The target was the four-helix bundle copper-binding protein from Pseudomonas: MDSRREACSRCIVACSLCITRFLLVEDGAGRGAIRRCRELCGECMETCRQMLVLMEQESRYVASYGTFCAAMCRLCAGECARHEMAECQECRKACEALARMVDRQSVDVH

The starting antibody Fv, numbered sequentially along each chain, was: VH: QVQLQQSGAELVKPGASVKLSCKASGYTSTGSDVNWVRQRPEQGLEWIGWISLLFGLTQYNEKFKGKATLTTDTSSSTAYMQLSRLTSEDSAVYFCARTDLYTFEEYWGQGTLVTVSA VL: DIVMTQSPATLSVTPGDRVSLSCRASQSVDRFLHWYQQKSHESPRLLIKYASFSASGIPSRFSGSGSGSDFTLSINSVEPEDVGVYYCQNTYLFTDTFGAGTKLELK

This is the structural model for those sequences.
Amino acid sequence: MDSRREACSRCIVACSLCITRFLLVEDGAGRGAIRRCRELCGECMETCRQMLVLMEQESRYVASYGTFCAAMCRLCAGECARHEMAECQECRKACEALARMVDRQSVDVH
Amino acid sequence: QVQLQQSGAELVKPGASVKLSCKASGYTSTGSDVNWVRQRPEQGLEWIGWISLLFGLTQYNEKFKGKATLTTDTSSSTAYMQLSRLTSEDSAVYFCARTDLYTFEEYWGQGTLVTVSA
Amino acid sequence: DIVMTQSPATLSVTPGDRVSLSCRASQSVDRFLHWYQQKSHESPRLLIKYASFSASGIPSRFSGSGSGSDFTLSINSVEPEDVGVYYCQNTYLFTDTFGAGTKLELK
């Protein structure tokens, strides 16, 4: 539980920094790949914030929402892998770590 | 252009309740948060609580638990805050703020003055 | 709860001054620290997000630095329109807390 919360927090931080870095370099027109990565990071970050709330409240939806959260993290990580920026690579790592941890927890709850 | 329109000023007696509203226009993103902030006369900003528009999940500053209740109406893109058991210490301006999910731009309402007077 | 301590409480300045406003957290908030400006009778305006990233449309004279528990908002050449109150805000893990504010005023 604590490690999953910590992984969510790291993912939120990494996504937010990735987003703010892209916003600083976007020139109003934005490139398609940059926009897509930023938008996926935003959606992933929001998903992780909701996961934290559900875990804190011990919601019965933690397991099913966790599956959705892991899927969003994998999509975000895949897009971040396409960008060489350090913030994107750290975001990729954080999202992959959270997805693996959520998947492991789902299996263990058997 | 995103605009947050808050409900008008309230003048109420001690012990009463009020329900404040915060309506977004020009904004279609789901999942954005609404935060509520209080500012008492000549005082700083106090965070009251947060509500997620996606699931209606809430988090409150412990100071405001039992005082504030946050809700939403997704059909009208409106967030609400009910304040109960009002005292003179609740006289303040109440702001709502939202962050756009995709641009991370932050938008503030104009504030609603609540005056609690005997 | 995380306590945010701002100093000084009031700062009297002359246009053109370089100033620094301090915000200290009672425990680490990583980079989930934001700076706001509030002018008289207005809503707060976001200046700096995540410790060091300028919000859209903010003049370049404003910059932020720090991480963990010690943060600074810098104005490298104060202008008369910068008069107002500056707040720091923690948003780490949904434990949002504002500092008490620093009032910036002209001499």

All structures and binding effects described here were computed, not measured.

## Candidate 1

Light L93->F with light F94->V was predicted to diminish binding relative to the starting design, the initial baseline. In CDR-L3, light F94 had rested against target R49 and V53, while light L93 only grazed target S9 and L52. The candidate could not be placed reliably, so its new contacts were unknown. Valine may have covered too little surface, or the new ring may have fitted poorly.

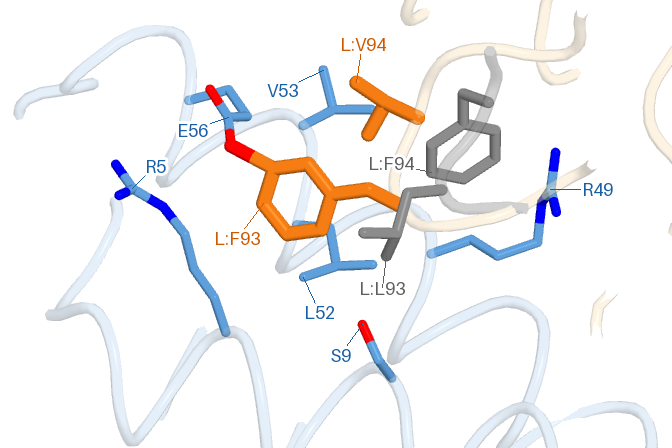
Light L93->F and F94->V near target S9, R49, L52 and V53, with old side chains in gray, new ones in orange and target residues in blue. The close-ups each come from a single predicted structure, whose polar contacts are dashed; a bond that most other predictions lack is treated as absent in the text.

## Candidate 2

Pairing light K49->P in the framework with light L93->I in CDR-L3 was predicted to destabilize the complex. Both original residues made marginal contacts, light K49 with target T20 and L23, and light L93 with target S9 and L52. No dependable pose emerged. Proline restricts the backbone and removes an amide hydrogen, so it might have disturbed neighboring light Y50, which lay against target S16 and T20.

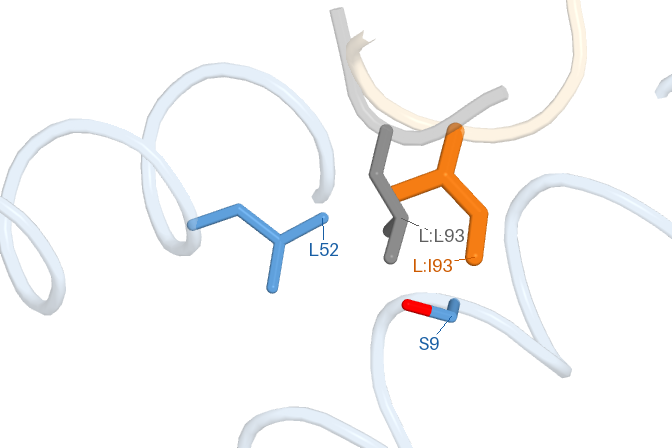
Light L93->I beside target S9 and L52.

## Candidate 3

Heavy S52->R in CDR-H2 and light F53->H in CDR-L2 were together predicted to diminish binding. The serine had hydrogen-bonded to target Q50, and the phenylalanine had covered target T20 and L24. The new binding geometry was uncertain, but arginine could have crowded a small polar site, and histidine offers a leucine less hydrophobic surface than phenylalanine does.

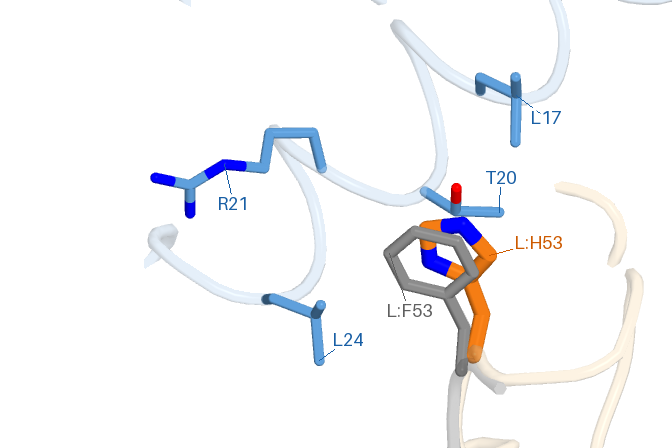
Light F53->H, superimposed on the baseline pose, near target L17, T20, R21 and L24.

## Candidate 4

Heavy L57->I with heavy F104->L was predicted to boost binding greatly. In CDR-H2, heavy I57 kept the leucine's contact with target L54 and traded target Q50 for V53, a more hydrophobic partner. In CDR-H3, heavy L104 still met target I19 and M45 and also reached target S16.

Elsewhere, heavy S32 and D33 gained hydrogen bonds to target E46 and Q50, respectively, and heavy T103 settled against target L23. The reshaped side chains may have let the loops sit more snugly, though neither edit could be credited alone. Both were carried into the new baseline.

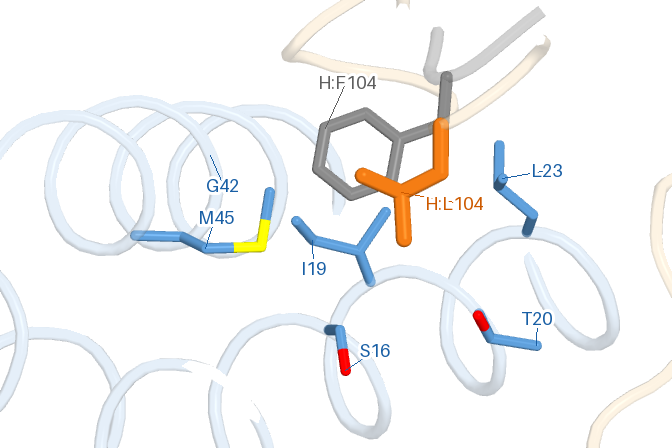
Heavy F104->L among target S16, I19, L23 and M45.

## Candidate 5

Two methionine edits, heavy S52->M and light F32->M, were predicted to destabilize the complex severely. Heavy S52 had supplied a hydrogen bond to target Q50, while light F32 in CDR-L1 lay across target S9, I12 and V13. Methionine provides neither a hydroxyl nor a flat ring. Either loss could have mattered, but there was no trustworthy pose to examine.

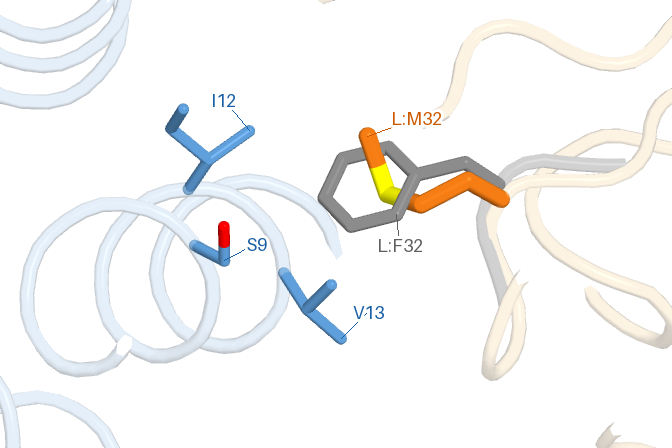
Light F32->M, overlaid on the baseline pose, with target S9, I12 and V13.

## Candidate 6

Predicted binding was essentially unchanged by light T91->I and light F94->A, and the baseline was kept. Light position 91 had no consistent target contact with either side chain. Light F94 had leaned on target L52, V53 and E56, whereas alanine merely brushed V53. The heavy S32 bond to target E46 and the heavy T103 contact with target L23 also disappeared. That so much could go at little cost suggested the ring at light 94 was dispensable.

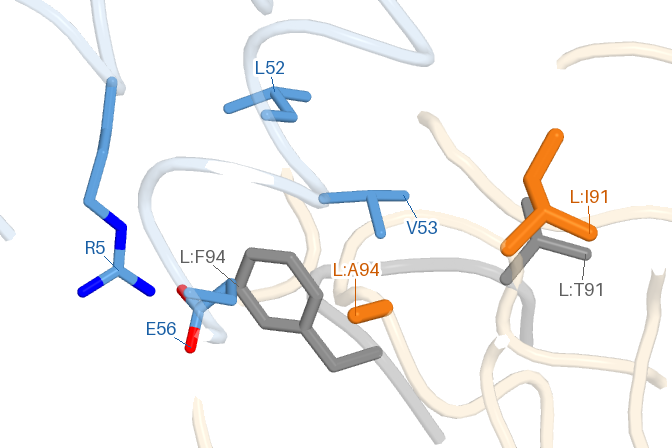
Light T91->I and F94->A with target L52, V53 and E56.

## Candidate 7

Combining heavy Y102->W with light F32->N was predicted to diminish binding sharply. Heavy Y102 in CDR-H3 had packed against target E39 and E43, hydrogen-bonded to E43 and made a backbone hydrogen bond with target R38. Tryptophan lacks the tyrosine hydroxyl, while a small, polar asparagine seemed a poor replacement for the ring covering target I12 and V13. The model gave no reliable arrangement, and the two effects could not be separated.

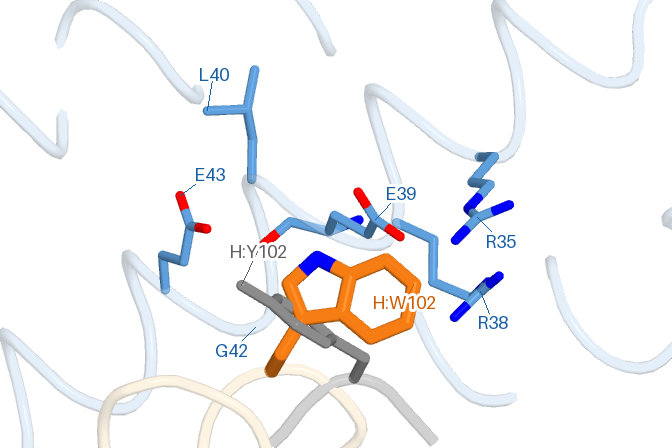
Heavy Y102->W, placed on the baseline pose, near target R35, R38, E39 and E43.

## Candidate 8

Heavy G31->A plus heavy Y102->R was predicted to destabilize the complex substantially. Heavy G31 in CDR-H1 had only skimmed target E46. Arginine might seem a natural partner for target E39 and E43, which the tyrosine had contacted, yet no convincing pose resulted. Perhaps charge could not replace the ring's packing, or the first loop needed glycine's backbone freedom.

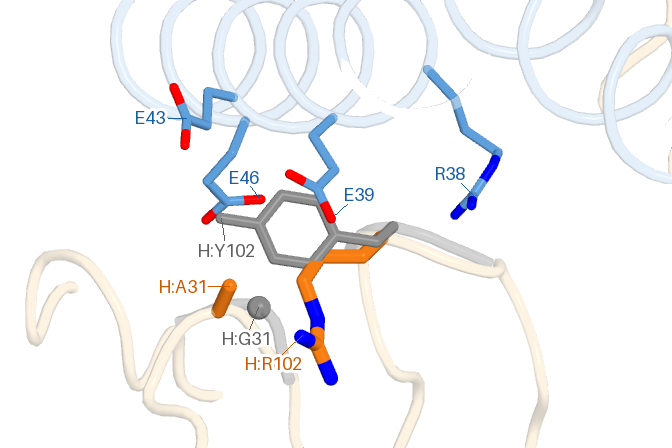
Heavy G31->A and Y102->R with target R38, E39, E43 and E46.

## Candidate 9

Heavy L104->I and light L93->F were predicted to diminish binding. Isoleucine touched the same target residues as leucine: S16, I19 and M45. Light F93, however, gave up the packing against target L52 and made only glancing contact with target R5. Heavy D33 also lost its hydrogen bond to target Q50. These losses offered a plausible explanation, although a subtler cost from isoleucine's branching remained possible.

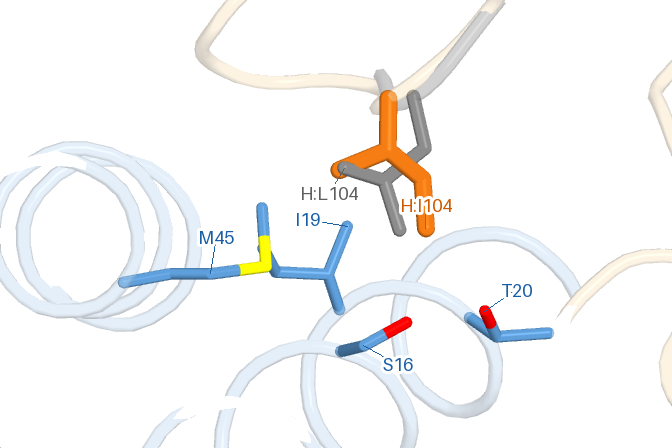
Heavy L104->I among target S16, I19, T20 and M45.

## Candidate 10

Replacing two leucines, through heavy L104->A and light L93->D, was predicted to destabilize the complex greatly. The candidate's placement was unresolved. Alanine was probably too short to fill the space by target S16, I19 and M45, and aspartate would have brought a charge to the hydrophobic contact with target L52.

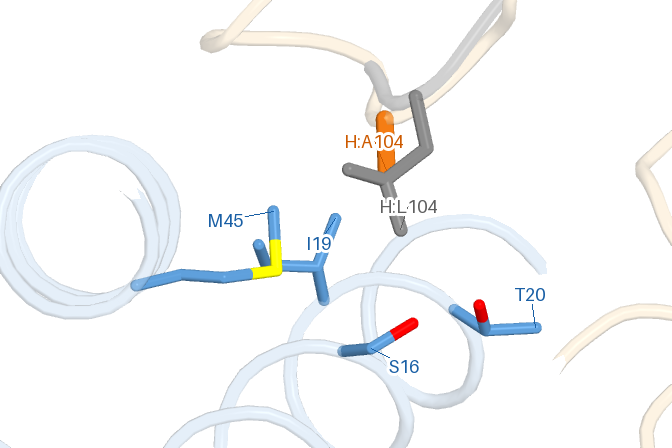
Heavy L104->A with target S16, I19, T20 and M45.

## Candidate 11

In CDR-L3, light L93->R with light F94->I was predicted to diminish binding steeply. Light R93 lay against target E56 instead of L52, and light I94 kept target V53 and E56 but also let go of L52. The binder shifted, heavy S32 lost its bond to target E46, and heavy L101 came away from target G42 and E43. Uncovering target L52 may have contributed, along with these disruptions across the heavy chain.

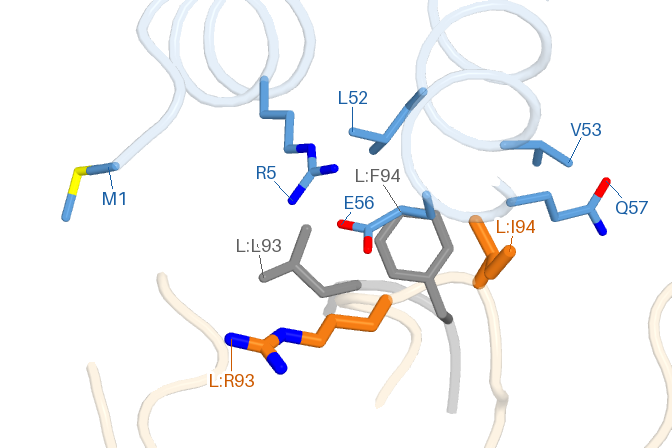
Light L93->R and F94->I near target L52, V53, E56 and Q57.

## Candidate 12

Two arginine edits, heavy W50->R and heavy Y102->R, were predicted to destabilize the complex severely. Heavy W50 in CDR-H2 had covered target V53, and heavy Y102 had engaged target R38, E39 and E43. New contacts could not be assigned with confidence. As in candidate 8, losing aromatic packing was a possible cause, and heavy R50 might also have been repelled by target R49.

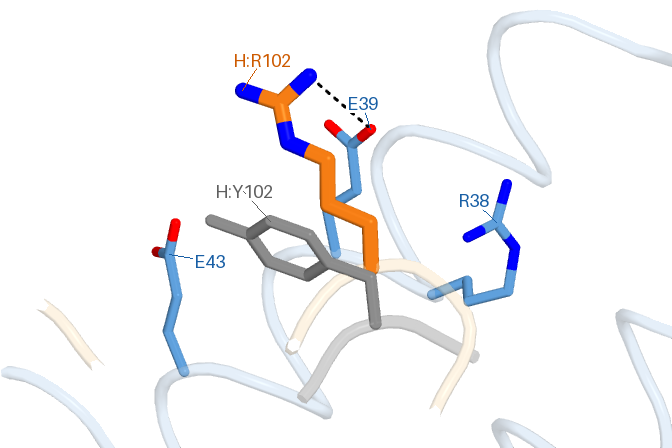
Heavy Y102->R beside target R38, E39 and E43.

## Candidate 13

Heavy L101->Y together with light F94->T was predicted to boost binding greatly. In CDR-H3, heavy L101 had touched target G42 and E43. Tyrosine spread across target I19, G42, M45 and E46 and hydrogen-bonded to E46. Glycine leaves room on a helix surface, which likely suited a large ring with a polar tip. The smaller light T94 retained target L52 and V53 but not E56.

The binder also repositioned. Heavy W50, F55 and I57 gained contacts with target R49, F68 and Q50, respectively. Heavy F55 left target Q50, and the hydrogen bonds from heavy S32 to target E46 and heavy Y102 to target E43 were lost. The tyrosine's contacts were suggestive, but its effect was not isolated. Both edits entered the baseline.

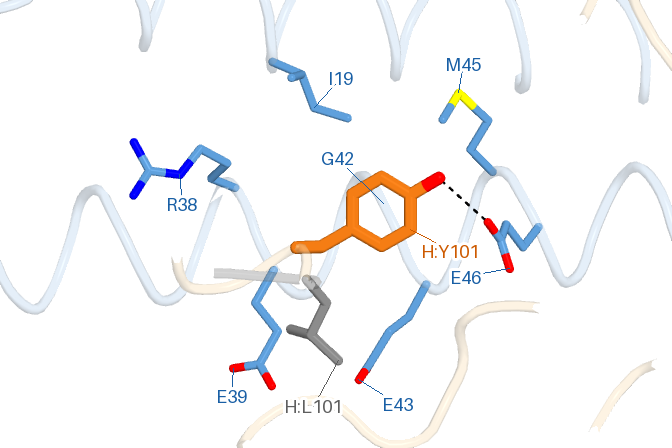
Heavy L101->Y, with the previous binder overlaid on the new pose, among target I19, G42, E43, M45 and E46.

## Candidate 14

Heavy D33->L and heavy W50->E were jointly predicted to diminish binding. Heavy D33 in CDR-H1 had sat close to the like-charged target E46, but it also made a backbone hydrogen bond there and another hydrogen bond to target Q50. Leucine removed the repulsion and scarcely reached either residue. Heavy E50 formed a salt bridge with target R49 in place of tryptophan's broad contact with target R49, Q50 and V53.

The pose moved, giving heavy S32 and Y102 hydrogen bonds to target E46 and E43 but separating heavy F55 from target F68, and heavy I57 from target Q50 and Y65. Better charge matching apparently did not repay the lost contacts.

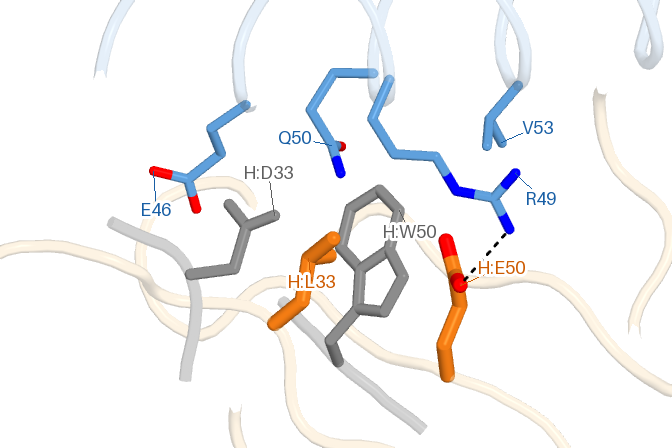
Heavy D33->L and W50->E with target E46, R49, Q50 and V53.

## Candidate 15

Heavy Y102->W with heavy L104->I was predicted to leave binding about level, so the baseline stood. Tryptophan preserved the contacts with target R35 and E39 and the backbone bond to target R38, adding packing against R38. Isoleucine kept target L23 but lost I19 and R38. Heavy Y101 switched its hydrogen bond from target E46 to R49, and heavy Q59 gained one to target E56.

Gains and losses may have cancelled. The tolerance of tryptophan here cast suspicion on light F32->N in candidate 7, although the tyrosine in that earlier baseline still had a bond to target E43 to lose.

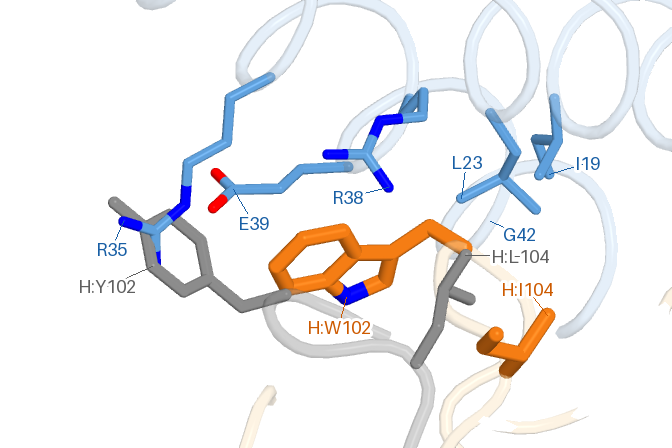
Heavy Y102->W and L104->I, with the baseline binder overlaid on the new pose, near target I19, L23, R35, R38 and E39.

## What the predictions favor

The best design overall was candidate 13, carrying heavy L57->I, L101->Y and F104->L and light F94->T. It had a confidently modelled interface and was predicted to bind far better than the start.

Its sequence was: VH: QVQLQQSGAELVKPGASVKLSCKASGYTSTGSDVNWVRQRPEQGLEWIGWISLLFGITQYNEKFKGKATLTTDTSSSTAYMQLSRLTSEDSAVYFCARTDYYTLEEYWGQGTLVTVSA VL: DIVMTQSPATLSVTPGDRVSLSCRASQSVDRFLHWYQQKSHESPRLLIKYASFSASGIPSRFSGSGSGSDFTLSINSVEPEDVGVYYCQNTYLTTDTFGAGTKLELK

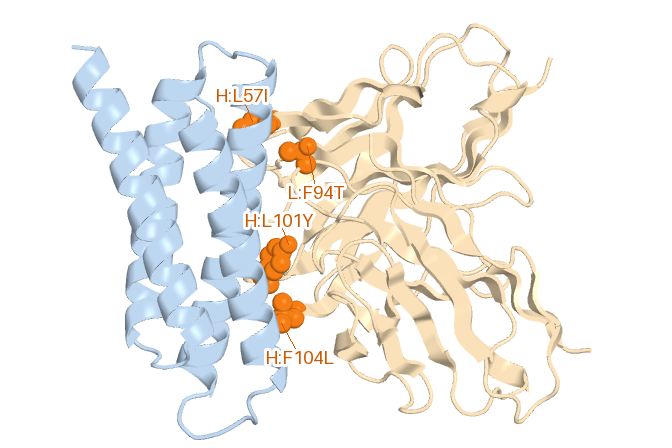
The whole final complex, with the target in pale blue, the binder in pale orange and side chains that differ from the start as orange spheres.

The predictions favor broad aromatic and aliphatic packing on this target's helices, supported by hydrogen bonds. In CDR-H3, that means tyrosine at heavy 101 over target G42, M45 and E46, an aromatic ring at heavy 102 beside target R35 and E39, and a leucine-sized side chain at heavy 104 near target I19 and L23. Heavy W50, F55 and I57 cover the patch around target V53, L54 and Y65, while heavy D33 and S52 offer small polar partners to target Q50.

On the light chain, the favored design keeps F32 against target I12 and V13, Y50 and F53 around target T20, L93 against target L52, and D96 in a salt bridge with target R49. Light 94 can be small.

The predictions argue against arginine at heavy 50, 52 or 102, charge or a ring at light 93, alanine at heavy 104, proline at light 49, removing the ring at light 32, and sacrificing packing for charge pairing. Because every candidate carried two edits, these preferences for single positions remain inferences.